Side-chain replacements in a minibinder against a Methanobrevibacter heat-shock protein

The target, a heat-shock protein from Methanobrevibacter or possibly one domain of it: MGEQKYEIDSQKLEEFYDDLISLEDWIPFEIKSSLPIEIAIKIGSKVKNKDLWWDRLMKHQRANYGEDYYDYINWEIETFLRKYPYFKPIFIKK

The starting minibinder: SPSGISEEEFLAKYKEVMALLDELFDRTEDEGVRSKIKDLVFDSIKAKNKVKKNPDLIEEAWKQLDEVLEKYAKIIQ

The predicted pose of the binder on its target:
């Protein structure tokens, strides 16, 4: 079960983008704990505080990228969608 | 305790730990606390997969879950 269960639909991400960024008033300064890392990566290239975003990404990349990493990413996505089911179309379940 | 742990007992402990972390994560708005919880979730997943790959490591993984619980307890003090 350490498999990638979700992929991000790029067209849906673009369609829902404005609604995503309005959730947290996050403004482009930082990626907070409220967003799944996979979304944060796709948006993070546009934020000025890349060091905070980069530190979070690198912490998880130092772990085994197989089963552990994918189980963690699945948990993040499921937790996010539990609170915000509106964004479910962004995530393609494999 | 640690000696003589069955895979069923280990899985039950893992599920209890994850339920505590999920509950705290859903009810806290502090970004620092949420970040710490994410670290504990990752640590718990690593312990669970350690047993999945090699059940002989169940005592080590149990101790790792106890360490997660100790850190969790410090957060909720």
């Amino acid at each position: 079960m350490g498999e990638q269960k979700y992929e991000i639909d790029s067209q849906k991400l673009e369609e829902f983008y404005d609604d995503l960024i309005s959730l947290e008033d996050w403004i482009p300064f930082e990626i907070k704990s409220s967003l799944p890392i996979e979304i944060a990566i796709k948006i993070g290239s546009k934020v000025k505080n890349k060091d905070l975003w980069w530190d979070r990404l690198m912490k998880h990349q130092r772990a085994n990228y197989g089963e552990d990493y994918y189980d963690y990413i699945n948990w993040e996505i499921e937790t996010f969608l539990r609170k915000y089911p509106y964004f479910k179309p962004i995530f393609i379940k494999k | 305790s640690p000696s003589g742990i069955s895979e069923e007992e280990f899985l039950a402990k893992y599920k209890e730990v994850m339920a505590l972390l999920d509950e705290l994560f859903d009810r806290t708005e502090d970004e620092g606390v949420r970040s710490k919880i994410k670290d504990l979730v990752f640590d718990s997943i690593k312990a669970k997969n350690k047993v999945k790959k090699n059940p002989d490591l169940i005592e080590e993984a149990w101790k790792q879950l106890d360490e997660v619980l100790e850190k969790y307890a410090k957060i909720i003090q």

Every structure and binding outcome described here is a computational prediction, not a measurement.

1. The first variant changes the binder's F to I at position 25 and N to R at 49. F25 rests against target W75 and T79, while N49 touches target E67 and hydrogen-bonds to D68 and D71. For this pair, predicted binding is much lower. No reliable complex emerges, so neither replacement can be blamed individually.

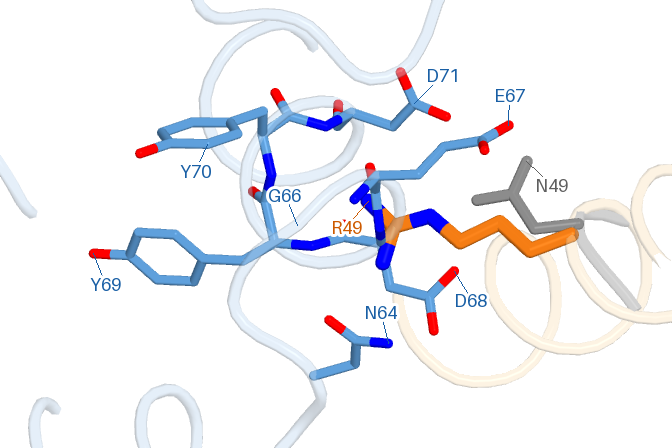
N to R at 49, overlaid on the earlier pose near target E67, D68 and D71, with the old side chain gray, the new one orange and target residues blue. Only one of the repeated predictions is pictured each time, with dashes for its possible hydrogen bonds; the discussion ignores those that don't recur across predictions.

2. Again from the starting design, the replacements are F to V at position 25, S to E at 35, K to Y at 38 and N to Y at 49. Besides the contacts of F25 and N49, these involve S35, which grazes target S33 and R56, and K38, which touches target S33, Y72 and W75 and pairs with E76. On this prediction, binding would be much weaker. The binder finds no convincing placement; losing both a salt bridge and aromatic packing may contribute.

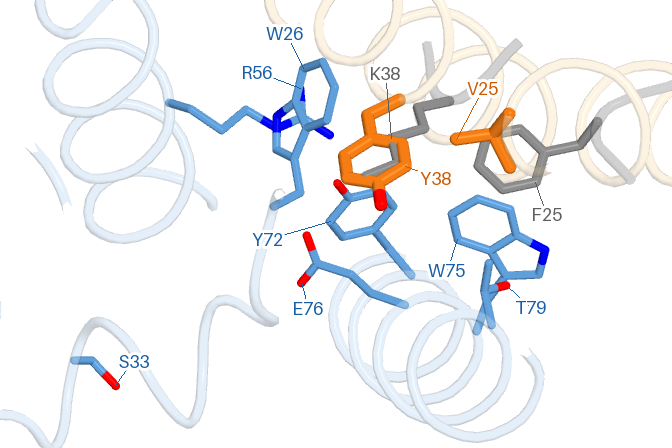
K to Y at 38 and F to V at 25, with target Y72, W75, E76 and T79.

3. This variant has E to Y at position 31, F to M at 42, I to V at 45 and K to Y at 52. E31 hydrogen-bonds to target S33 near the like-charged E24. F42 meets target A63, D68 and Y72, I45 meets D68, D71 and Y72, and K52 pairs with E67. Applied to the best design so far, the set disfavors predicted binding. The binder shifts, bringing Y31 against target E24 and D25, and Y52 against target M1. M42 retains only Y72 and V45 loses it, suggesting poorer coverage around this target ring.

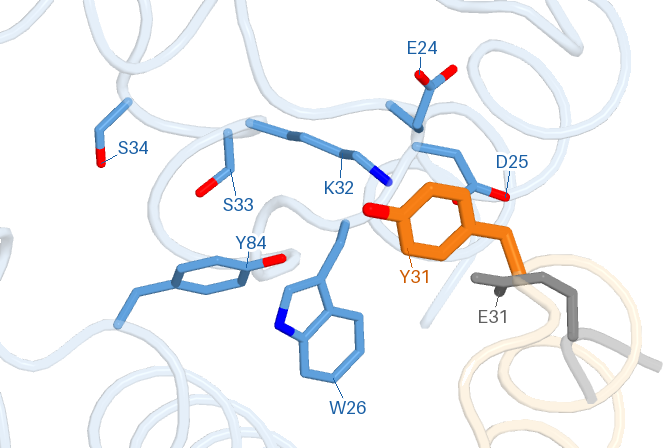
E to Y at 31, with target E24, D25 and S33.

4. The replacements are D to G at position 26, which forms a salt bridge with target R82, and S to T at the lightly engaged position 35. For these two, predicted binding is about steady. Neither new residue holds a lasting contact, so the bridge appears dispensable. The starting design is retained.

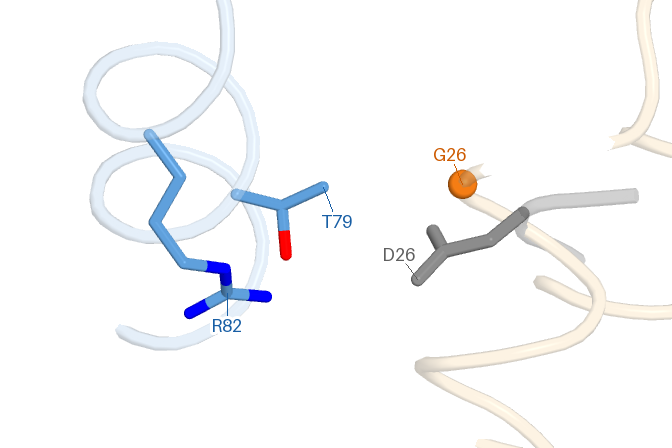
D to G at 26, with target T79 and R82.

5. Here D becomes V at position 22, K becomes T at 38, F becomes L at 42 and K becomes L at 46. D22 hydrogen-bonds to target W75, K38 and F42 both meet target Y72, and K46 lies against target D68. On this prediction, the combination would make binding much weaker. The complex is too uncertain to inspect, although valine cannot accept aspartate's side-chain hydrogen bond, and threonine lacks lysine's reach and charge.

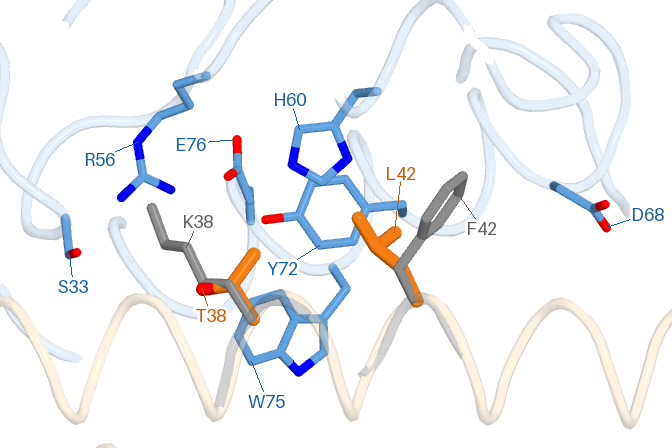
K to T at 38 and F to L at 42, overlaid on the earlier pose near target D68, Y72 and E76.

6. F to L at position 42 is now paired with K to M at 53. F42 spans target A63, D68 and Y72, whereas K53 only brushes E67. Applied to the best design so far, the pair strongly disfavors computed binding. L42 keeps only Y72, the binder moves, and its K38 loses Y72 and a hydrogen bond to the target's S33 backbone. Since M53 remains peripheral, the missing ring at 42 is the likelier cause.

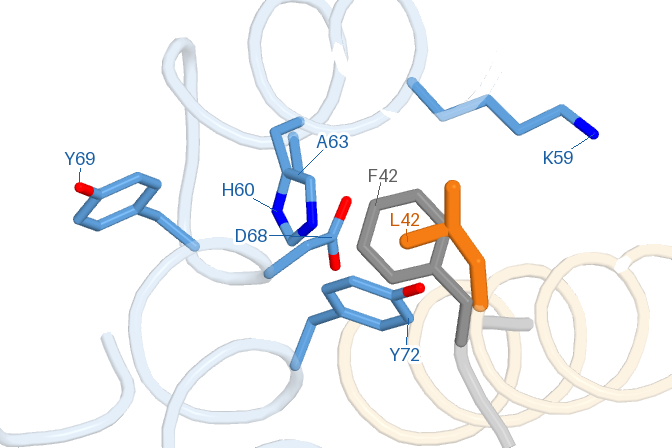
F to L at 42, with target A63, D68 and Y72.

7. This variant carries M to W at position 18, K to Y at 38, F to M at 42 and K to H at 52. M18 skims target W75, K38 and F42 meet target Y72, and K38 and K52 pair with target E76 and E67. For this set, modelled binding is much lower. No dependable arrangement is found, perhaps because two salt bridges are given up along with the ring at 42.

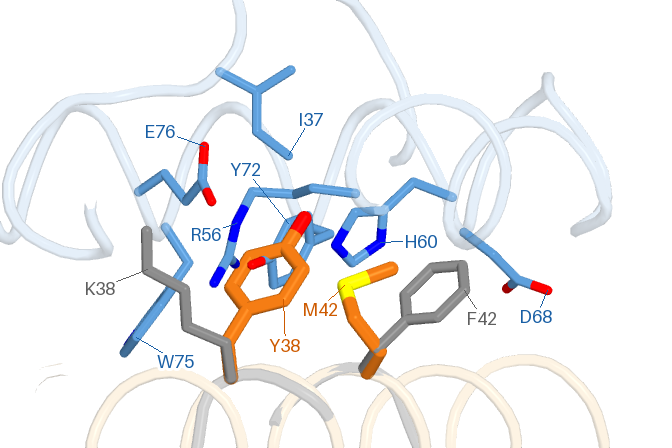
K to Y at 38 and F to M at 42, overlaid on the earlier pose near target Y72, W75 and E76.

8. The replacements are D to T at position 22, F to E at 25, S to D at 35 and F to Y at 42. D22 and F25 engage target W75, S35 grazes target S33 and R56, and F42 lies on target A63, D68 and Y72. On this prediction, binding would be stronger, and the variant becomes the best design so far. T22 preserves the hydrogen bond and Y42 stays on D68 and Y72, though E25 makes little contact. D35 touches target L52 and forms a salt bridge with R56. Binder D39 also pairs with R56, binder R34 with target D25, and binder M18 settles on W75. These gains may outweigh the lost bonds to target R82 and the S33 backbone, but no single replacement can claim the credit.

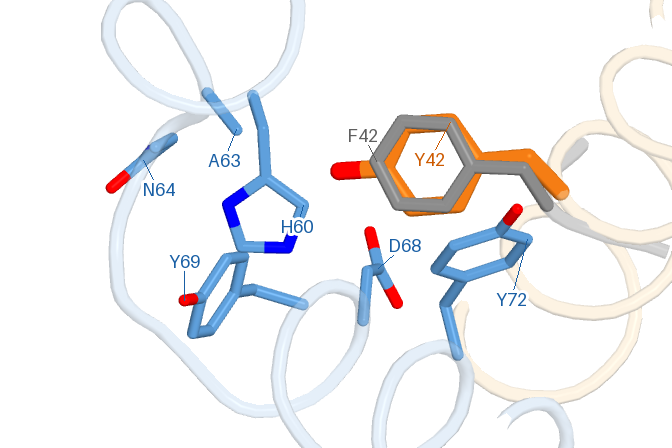
F to Y at 42, with target A63, D68 and Y72.

9. Building on variant 8, M becomes A at position 18 and K becomes Y at 38. Both original residues lie against target W75, and K38 also meets target W26 and Y72. Applied to this design, the pair strongly disfavors predicted binding. As in both earlier variants with Y38, no trustworthy complex forms. A rigid ring may fit poorly where a flexible chain lay among aromatics, though the shortening at 18 could also matter.

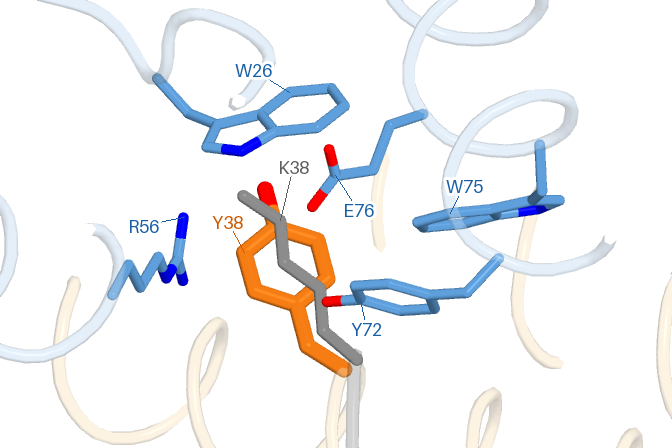
K to Y at 38, with target W26, Y72 and W75.

10. Next come E to Y at position 25, E to K at 31, V to I at 41 and N to E at 49. E25 and E31 scarcely reach the target, V41 sits on target Y72 and W75, and N49 hydrogen-bonds to target D68 and D71. For these replacements, expected binding is much lower. The binder's placement is unresolved, but a new negative charge at 49 would plausibly be repelled by those aspartates.

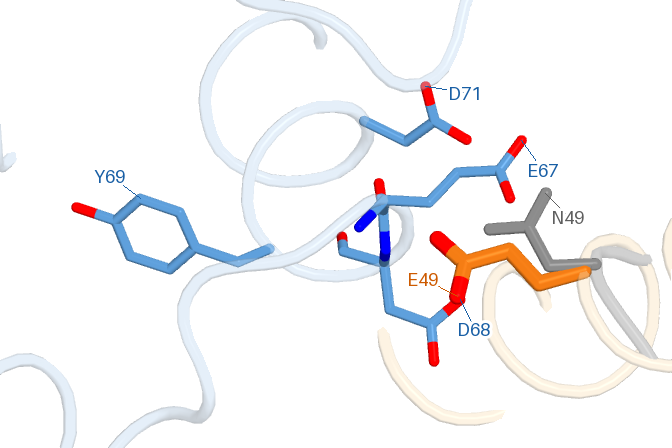
N to E at 49, overlaid on the earlier pose near target E67, D68 and D71.

11. This variant has E to F at position 25 and K to R at 38. E25 only skims target W75 and T79, and K38 lies among target W26, Y72 and W75. On this prediction, the pair would make binding stronger, and it is carried forward as the best design so far. The restored F25 packs against W26, W75 and T79. R38 forms a salt bridge with target E76 and contacts Y72 and R56, despite sharing the latter's charge. Renewed aromatic packing and arginine's broad, charged tip may both help.

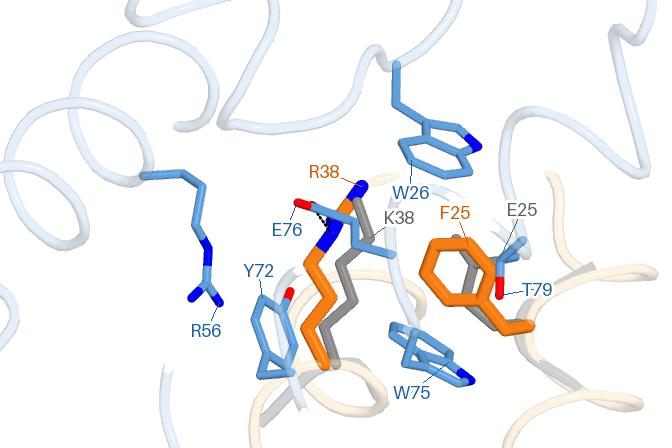
K to R at 38 and E to F at 25, with target W26, Y72, W75 and E76.

12. In variant 11, E becomes A at position 31, near the like-charged target D25, and Y becomes R at 42, on target D68 and Y72. Applied to this design, the pair disfavors modelled binding. R42 touches and hydrogen-bonds to Y72 but leaves D68, while binder K46 loses D68 and binder K52 its bridge to E67. Relieving the repulsion at 31 and gaining a bridge from binder D35 to target K59 apparently do not compensate.

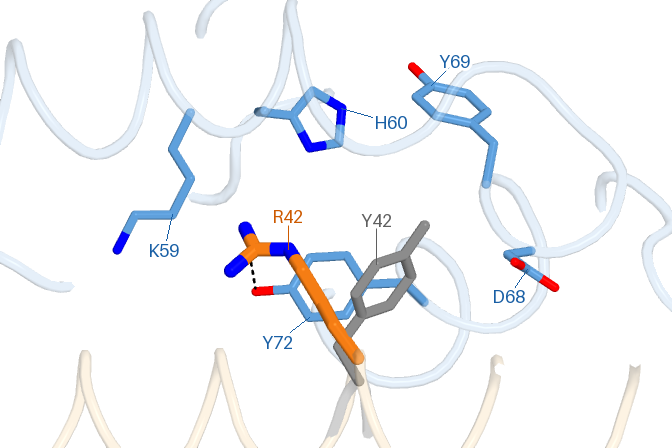
Y to R at 42, with target D68 and Y72.

13. The replacements are T to G at position 22, which hydrogen-bonds to target W75, and R to V at 38, which pairs with target E76. For this variant, predicted binding is lower. G22 makes only glancing contacts and V38 reaches only target Y72. The binder shifts and gains backbone hydrogen bonds to target W75 and K83, which seem a poor exchange for the lost side-chain interactions.

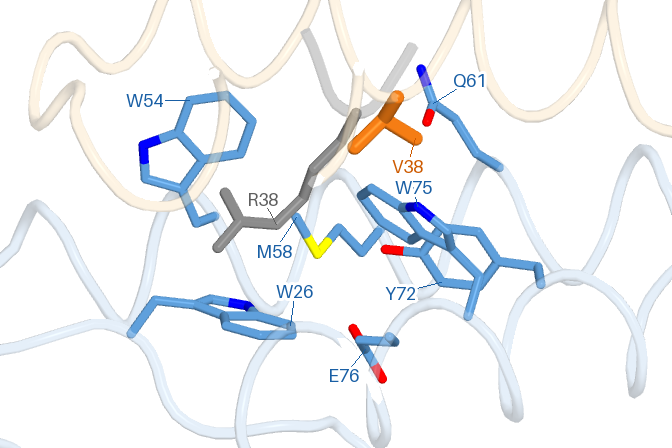
R to V at 38, with target Y72, W75 and E76.

14. Here D becomes H at position 35 and V becomes A at 41. D35 touches target L52 and bonds to R56, and V41 rests on target Y72 and W75. On this prediction, binding would be much weaker. H35 still meets L52 and R56 but forms no salt bridge, A41 loses Y72, and binder F25 loses target W26. Both charge pairing and nonpolar packing probably suffer.

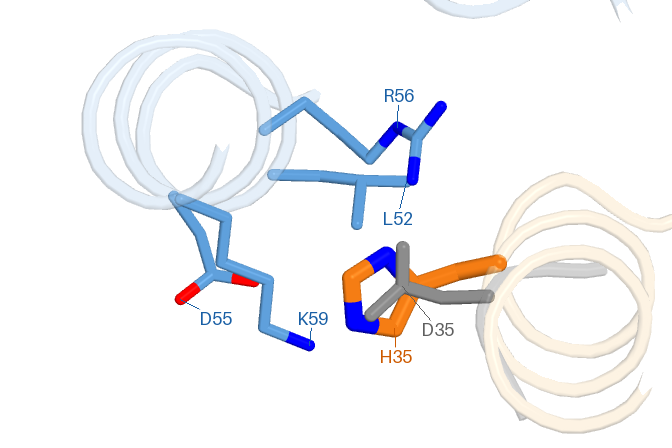
D to H at 35, with target L52 and R56.

15. This variant has F to L at position 25, G to S at 32, I to F at 45 and N to F at 49. F25 covers target W26, W75 and T79, G32 brushes target L52, and I45 and N49 both meet target D68 and D71. Applied to the best design so far, the set strongly disfavors computed binding. No credible complex results. Two rings may crowd the acidic patch, and F49 cannot replace asparagine's hydrogen bonds.

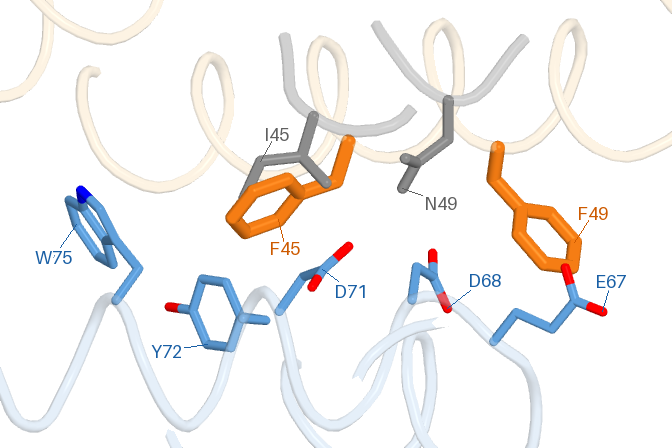
I to F at 45 and N to F at 49, with target D68, D71 and Y72.

16. The replacements are F to E at position 25, Y to F at 42, I to R at 45 and K to D at 53. F25 packs against both target W26 and W75, Y42 and I45 share target D68 and Y72, and K53 grazes target E67. For this set, predicted binding is much lower, with no reliable placement. Since E25 and F42 each occur in earlier well-defined complexes, suspicion falls on a bulky R45 or on D53 approaching the acidic E67.

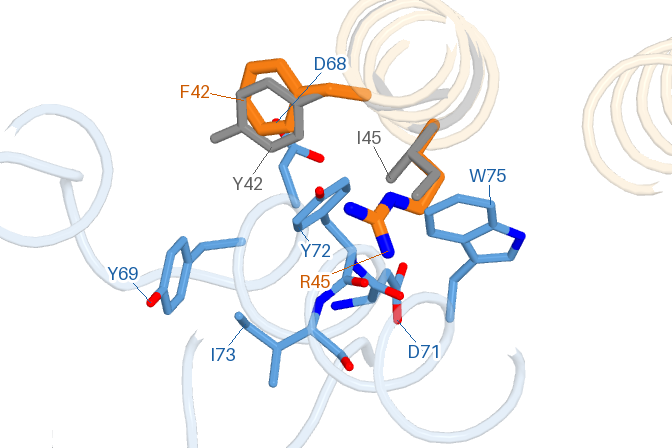
I to R at 45 and Y to F at 42, overlaid on the earlier pose near target D68, D71 and Y72.

The best design overall is variant 11, which has a confidently modelled interface and is predicted to bind far better than the start. It carries D to T at position 22, S to D at 35, K to R at 38 and F to Y at 42, with F restored at 25.

Its sequence: SPSGISEEEFLAKYKEVMALLTELFDRTEDEGVRDKIRDLVYDSIKAKNKVKKNPDLIEEAWKQLDEVLEKYAKIIQ

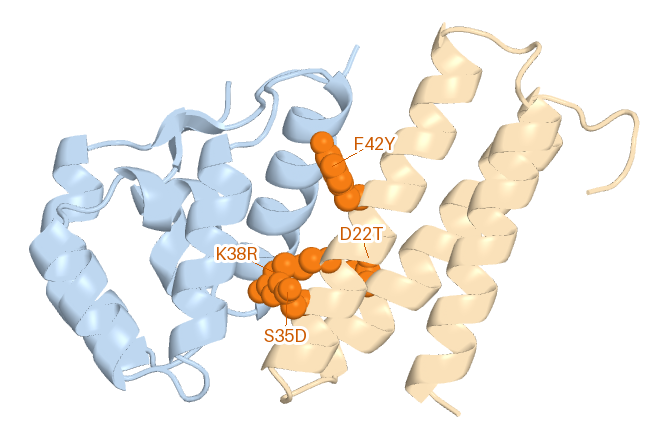
The final complex, with the target pale blue, the binder pale orange and side chains that differ from the start as orange spheres.

The predictions favor a binder that covers the target's W26, Y72 and W75. On the binder, this means methionine at 18, a small hydrogen-bonding residue at 22, preferably phenylalanine at 25, valine at 41, an aromatic ring at 42 and isoleucine at 45. Around this core they favor matched polar groups: aspartates at 35 and 39 for target R56, arginines at 34 and 38 for target D25 and E76, and asparagine at 49, flanked by lysines at 46, 48 and 52, for target E67, D68 and D71. The bridge from position 26 to target R82 appears optional.

The predictions argue against tyrosine or short side chains at 38, losing the ring at 42, resizing 41 or 45, and large or charged residues at 49. Because every variant combines replacements, these preferences are inferences, best supported where they recur, at positions 38, 42 and 49.